Interviewer: The binder covers a surface made mostly of strands, edged by a helix and loops, on a SnoaL-like domain-containing protein from Actinomycetes.

The target is: MPSDDDAEIRAVLLLAAFLADEGELTDYDRVYTRDATWSAGGTTQTGLEAIIAASQGRRDSGLTGAGSHNRHVTMPVSVTIDHDQAEAVSYFMFVTSTNATPQIKMFSTYRDKLRRTENGWRITERVNRPG

The starting minibinder, 94 residues long, is: SEKEKIYKELVSLLRKSIEKLKKRKDKDEATEKVIDKLESFLVMVKYGFDIFDEVKDFYKELSKEKKSDKKVTPEFFEILEQVLKKAKELRKQQ

Predicted complex (target, then binder):
Amino acid sequence: MPSDDDAEIRAVLLLAAFLADEGELTDYDRVYTRDATWSAGGTTQTGLEAIIAASQGRRDSGLTGAGSHNRHVTMPVSVTIDHDQAEAVSYFMFVTSTNATPQIKMFSTYRDKLRRTENGWRITERVNRPG
Amino acid sequence: SEKEKIYKELVSLLRKSIEKLKKRKDKDEATEKVIDKLESFLVMVKYGFDIFDEVKDFYKELSKEKKSDKKVTPEFFEILEQVLKKAKELRKQQ
């Protein structure tokens, strides 16, 4: 049903943020397709393994992960569905010091393309643009 | 790689600059603003963003504030100029 698809897509977008913050990065296959792309600043990560590796790099630097006290505060604001494809826009704030006086360090917009797979909706393309 | 080397240098520059400014005994509102902005740039760099234009815009903003706020010191511009140089070098690797 279309309303079920909208809810599922929004849940995928929110799960992606949770996985980046505190979840298991190998669970990214629940939110991205294996051939997905992730782009920022003219640089593209191609394929699930590249996307995981980039997120792991941010974990290794202490920017993300359990115990970092940093969070992606993500809000899906637009979802448009056309059969088995969808586009979404989300805003997020990267917030630090969430266990003290929280500070907003970055505001970004995700522009996503999604596809319905045998296992549910997955992101096929994510473009991260500051502002 | 050369890109990774420059990236690490930019991250190190931002971290050291933030640490230096945080150690100032008489931190004021201008210093806190620069610290906050450098922290934002550091997050952006770690997400793969090209920060050159954002740093340049902040430099221009700070230059205008210097005319009316004597707490805006040359040290801030020295830091931002170094950051601009490294950001430009990193841009050339893309």
């Amino acid at each position: 049903m279309p309303s079920d698809d909208d809810a599922e897509i929004r849940a995928v977008l929110l799960l992606a943020a949770f996985l980046a913050d505190e979840g298991e990065l190998t669970d990214y296959d629940r939110v991205y397709t294996r051939d997905a792309t992730w782009s920022a600043g003219g640089t593209t990560q191609t394929g699930l393994e590249a996307i995981i590796a980039a997120s792991q790099g941010r974990r290794d630097s202490g920017l993300t992960g359990a115990g970092s006290h940093n969070r992606h505060v993500t809000m899906p604001v637009s979802v448009t569905i056309d059969h088995d494809q969808a586009e979404a826009v989300s805003y997020f704030m990267f917030v630090t010091s969430t266990n003290a006086t929280p500070q907003i360090k970055m505001f970004s917009t995700y522009r996503d393309k999604l596809r319905r797979t045998e296992n549910g909706w997955r992101i096929t393309e994510r473009v991260n643009r500051p502002g | 790689s050369e890109k990774e080397k420059i990236y690490k240098e930019l991250v190190s520059l931002l971290r050291k600059s933030i640490e230096k400014l945080k150690k100032r005994k008489d931190k004021d509102e201008a210093t806190e603003k620069v610290i906050d902005k450098l922290e934002s740039f550091l997050v952006m760099v770690k997400y793969g963003f090209d920060i050159f234009d954002e740093v340049k815009d902040f430099y221009k903003e700070l230059s205008k504030e210097k005319k009316s706020d004597k707490k805006v010191t040359p040290e801030f511009f020295e830091i931002l100029e170094q950051v601009l140089k490294k950001a430009k070098e990193l841009r050339k690797q893309q």

How do they meet?

Designer: The structures and the effect of every mutation are predicted, not measured. The binder's second helix and the loop after it lie across the target's F94, M106 and neighbors, with K105 to one side. Each step mutates the parent, the best design so far.

Interviewer: What happens with S40→W/V43→M/Y47→R/F49→I?

Designer: Computed binding goes down sharply. No reliable pose remains, so blame is hard to assign. In the parent, S40 hydrogen-bonds to the backbone of target K105, while V43, Y47 and loop residue F49 all rest on target M106.

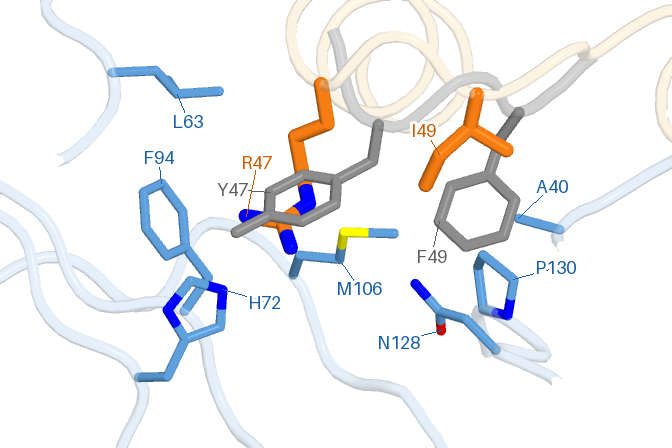
Y47→R and F49→I near target H72, M106 and P130, with old side chains gray, new ones orange and target residues blue. Only one of the repeated predictions is pictured each time, with dashes for its possible hydrogen bonds; some don't hold up in repeat predictions, and the text doesn't count them.

Interviewer: And K22→R/A30→V/Y47→F/F49→K?

Designer: It underperforms in silico. Helical positions 22 and 30 make no lasting target contact, and F47 keeps most of the tyrosine's packing. K49 gains hydrogen bonds to target S108 and N128 but gives up the ring's packing against A40, R129 and P130, possibly a poor trade.

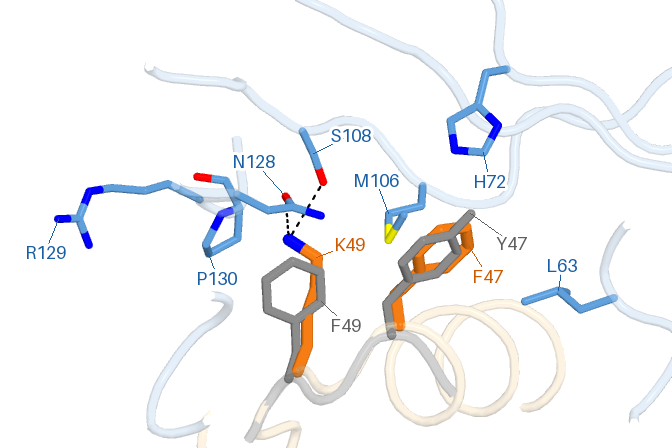
Y47→F and F49→K with target H72, M106, S108 and N128.

Interviewer: What about D36→E/E39→I?

Designer: That comes out behind in the prediction, without a dependable pose. Both parent residues, on the second helix, form salt bridges with target K105. Isoleucine cannot, and the longer glutamate may fit differently.

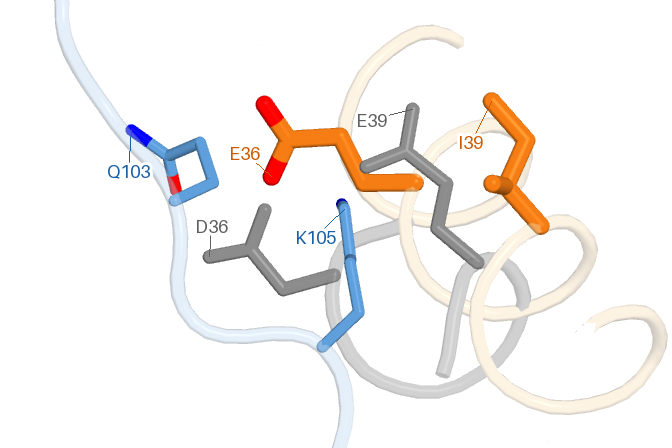
D36→E and E39→I beside target Q103 and K105.

Interviewer: And Y47→F alone?

Designer: Computed binding goes up, and this becomes the parent. The ring loses its hydrogen bond to target H72 and its contact with W38, but still packs against R58, L63, H72, F94 and M106. Binder V43 now reaches target L63 too. This largely nonpolar site may prefer a ring without a hydroxyl, which also points to F49→K as the likely liability earlier.

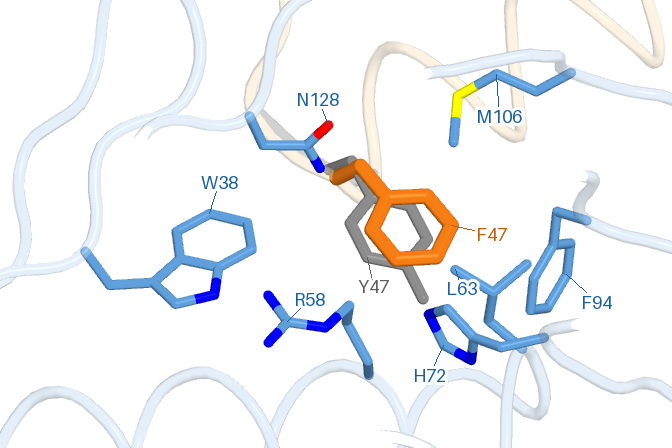
Y47→F among target W38, R58, L63, H72, F94 and M106.

Interviewer: How does E39→W/F47→M do?

Designer: It is expected to be a much weaker binder, and its placement is uncertain. The mutations remove both a salt bridge to target K105 and the ring at 47; either could matter.

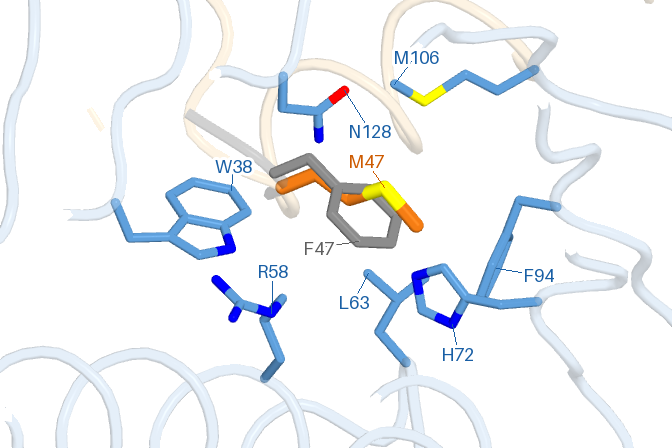
F47→M with target L63, H72, F94 and M106.

Interviewer: What of K3→Y/D36→N/V43→T/F49→L?

Designer: It falls far behind in the prediction. Y3, on the first helix, settles against target T43, which the lysine only grazed. But neutral N36 loses the K105 salt bridge, the more polar threonine at 43 leaves target L63 and M106, and L49 no longer reaches target A40 or R129. Binder K46 also slips from its packing on target S61. Thinner packing is a plausible cause.

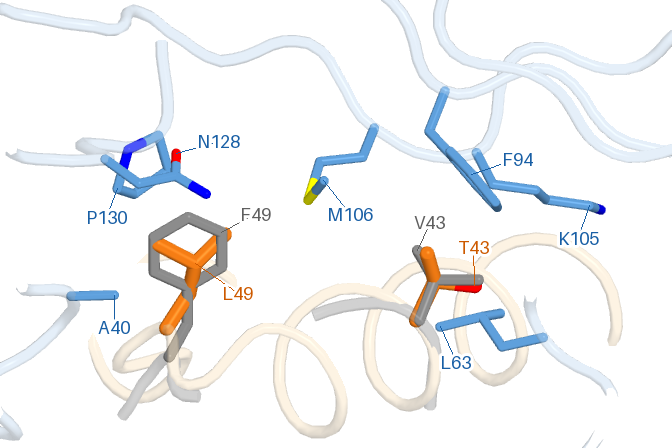
F49→L and V43→T near target L63, F94, M106 and P130.

Interviewer: And S40→Y/Q94→R?

Designer: These are expected to reduce affinity greatly. Y40 loses the hydrogen bond to target K105's backbone, and at the binder's tail R94 loses one to G42's. Binder D36, E39 and V43 also shed contacts, suggesting that the bulky tyrosine displaces the helix.

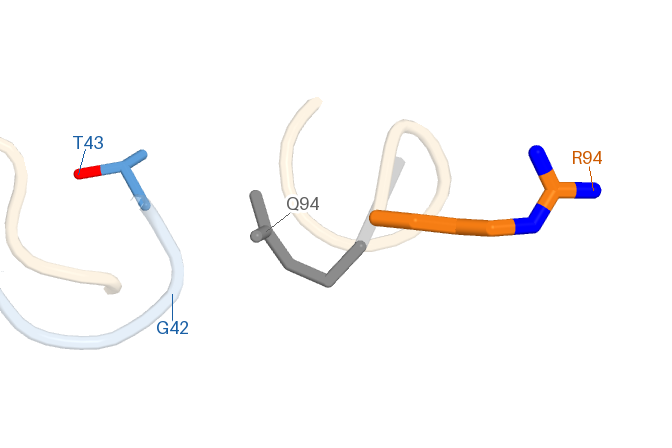
Q94→R beside target G42 and T43.

Interviewer: What does V43→M/K46→H/F47→N/E54→W give?

Designer: Computed binding drops steeply, leaving no trustworthy pose. In the parent, K46 on the second helix hydrogen-bonds to target S61's backbone, and E54 on the third just brushes P130. Putting polar asparagine into the hydrophobic site at 47 is one suspect among several.

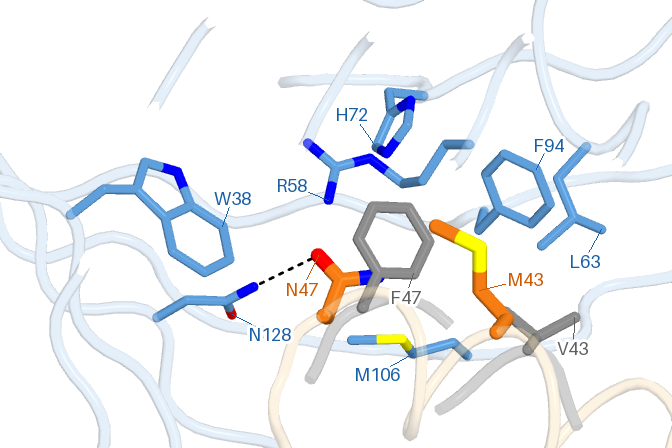
F47→N and V43→M with target L63, H72, F94 and M106.

Interviewer: How about S40→G/K46→D?

Designer: It underperforms heavily in silico, and the model cannot place it reliably. Glycine lacks serine's hydroxyl and tends to loosen helices, while aspartate puts a short, charged group where lysine's long chain lay against target L63. Either might contribute.

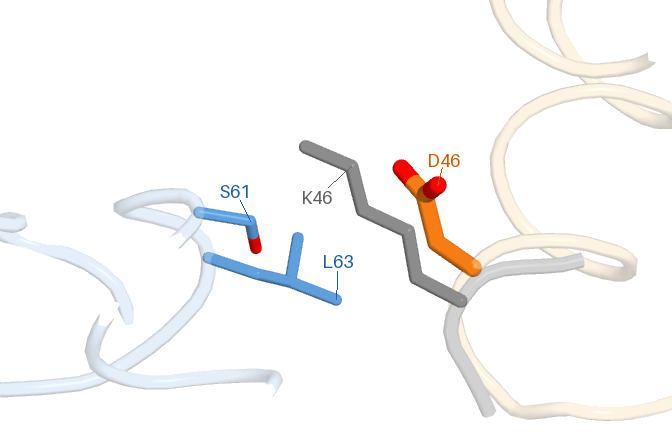
K46→D near target S61 and L63.

Interviewer: And S40→D by itself?

Designer: Computed binding goes down a long way. D40 forms a salt bridge with target K105, but the backbone hydrogen bond disappears, as does binder E39's packing on that lysine. Serine's small hydroxyl seems to suit this spot, consistent with the losses in steps containing tryptophan, tyrosine or glycine here.

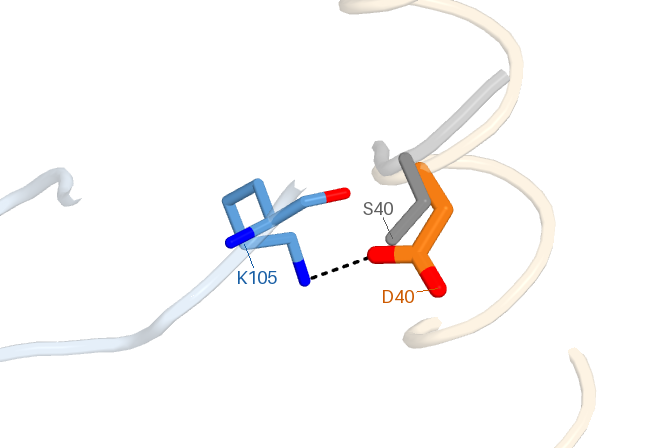
S40→D beside target K105.

Interviewer: What comes of E39→Q/V43→I/K46→R/F47→I?

Designer: The design is expected to be a far weaker binder. With no credible pose, contacts cannot explain why. The mutations look mild, but they remove a charge facing target K105 and reshape the helix face over L63 and F94.

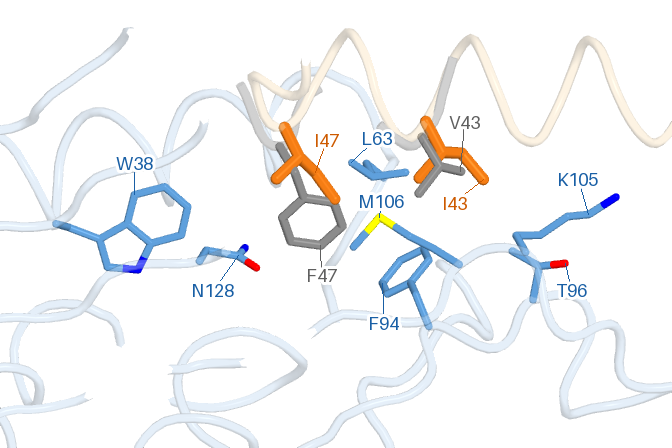
F47→I and V43→I near target L63, F94, K105 and M106.

Interviewer: And D36→Q/S40→W/M44→T/D50→M?

Designer: That lands well behind in the prediction, again with no settled pose. Loop residue D50 has no lasting target contact in the parent, whereas M44 on the second helix lies against target M106 and P130. Shortening it while altering two partners of K105 may disrupt too much.

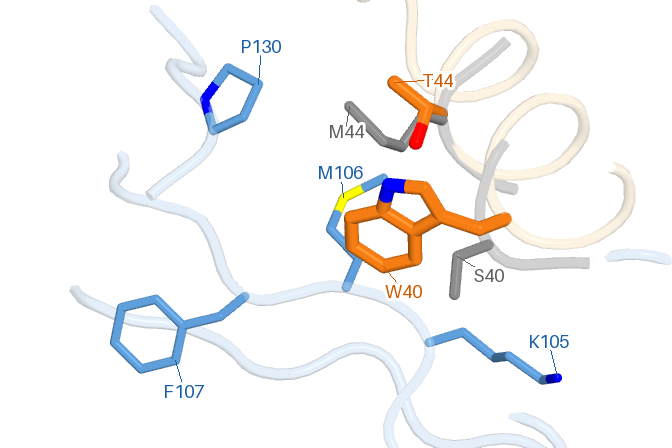
S40→W and M44→T with target K105, M106 and P130.

Interviewer: What about E39→R/M44→Y?

Designer: Computed binding goes down. Y44 keeps methionine's partners, but R39 loses the salt bridge and hardly meets target K105, perhaps because like charges repel. Binder V43, F49 and Q94 also lose some packing.

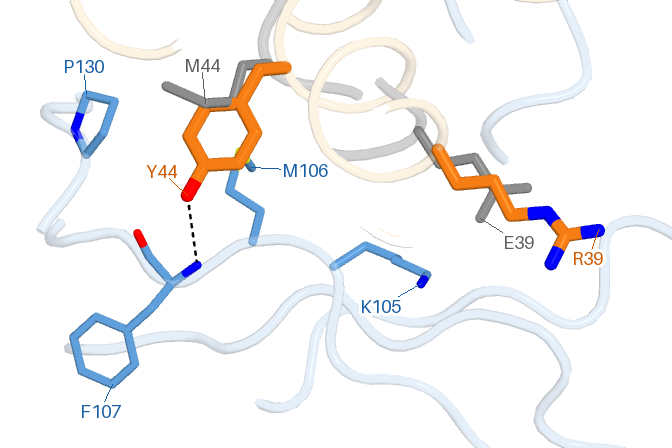
M44→Y and E39→R near target K105, M106 and P130.

Interviewer: How does K46→L/F49→H fare?

Designer: It outperforms the parent in silico and replaces it. L46 keeps a nonpolar contact with target L63 but releases S61, whose backbone now hydrogen-bonds to R15 on the binder's first helix. H49 leaves target A40 and M106 yet stays against N128, R129 and P130. A polar ring may suit that partly polar edge, though neither mutation is tested alone.

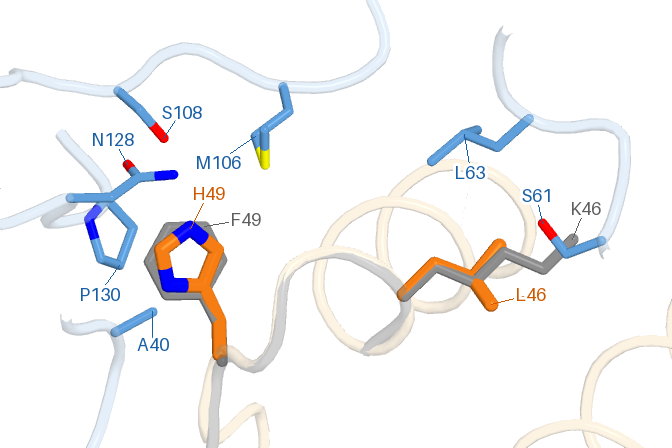
F49→H and K46→L with target S61, L63, N128 and P130.

Interviewer: And K3→Y/D36→S/D69→G/Q94→L?

Designer: These are expected to enhance affinity, and all are carried forward. Y3 trades a hydrogen bond with target T43 for packing, and S36 swaps the K105 salt bridge for a hydrogen bond. L94 rests on target G42 as glutamine did, while loop position 69 stays out of steady contact. Extra nonpolar contact at the rim may help, but the credit cannot be divided.

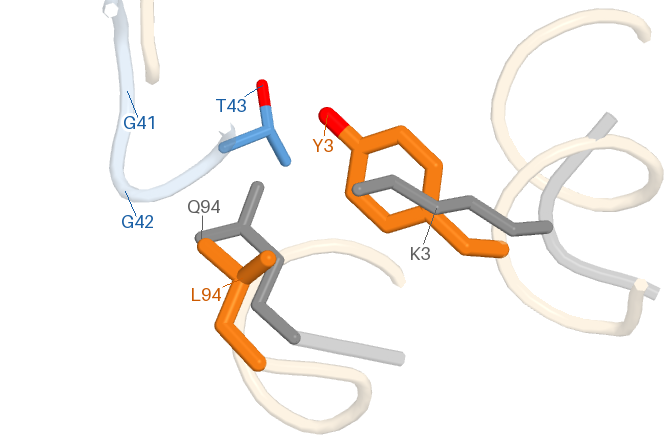
Q94→L and K3→Y near target G41, G42 and T43.

Interviewer: What does D26→N do?

Designer: Computed binding is essentially unchanged, so the parent stays. Neither side chain at this loop position makes a persistent target contact.

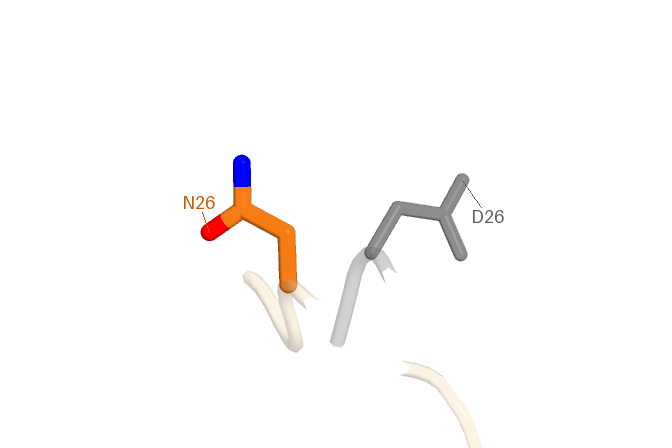
D26→N, with no target residue close enough to draw.

Interviewer: Which design is best overall?

Designer: The one carrying K3→Y/D36→S/K46→L/Y47→F/F49→H/D69→G/Q94→L, which comes out far ahead of the start, with a confidently predicted interface.

Its sequence is: SEYEKIYKELVSLLRKSIEKLKKRKDKDEATEKVISKLESFLVMVLFGHDIFDEVKDFYKELSKEKKSGKKVTPEFFEILEQVLKKAKELRKQL

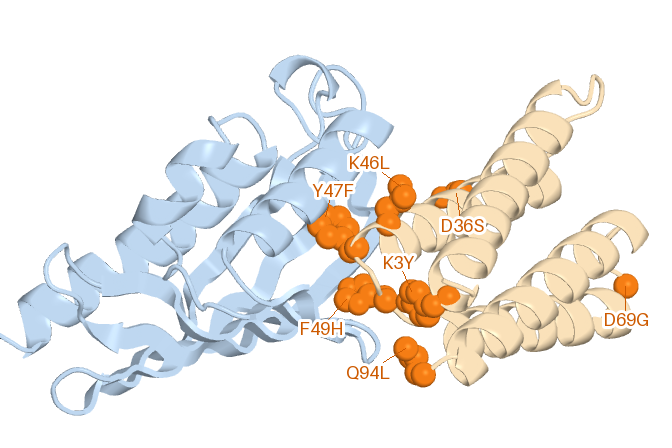
The final complex, with the target pale blue, the binder pale orange and side chains that differ from the start as orange spheres.

Interviewer: So what does this target want from a binder?

Designer: The predictions favor a hydrophobic center on the binder's second helix: phenylalanine at 47, with V43, M44 and L46 helping to cover target L63, F94, M106 and P130. Facing target K105, they favor a small hydroxyl at 40, an acid at 39 and a hydrogen-bonding partner at 36, which need not be charged.

In the following loop, a ring at 49 appears to suit target N128, R129 and P130. In the final model, H49 also hydrogen-bonds to target S108, and binder G48 pairs backbone to backbone with target G41. Binder Y3, R15 and L94 add contacts at the rim.

The clearest thing to avoid is aspartate at 40, despite its salt bridge. Designs that otherwise replace S40, remove the acid at 39, alter V43 or lose the ring at 47 or 49 also fall behind in the prediction, although those mutations always come with others.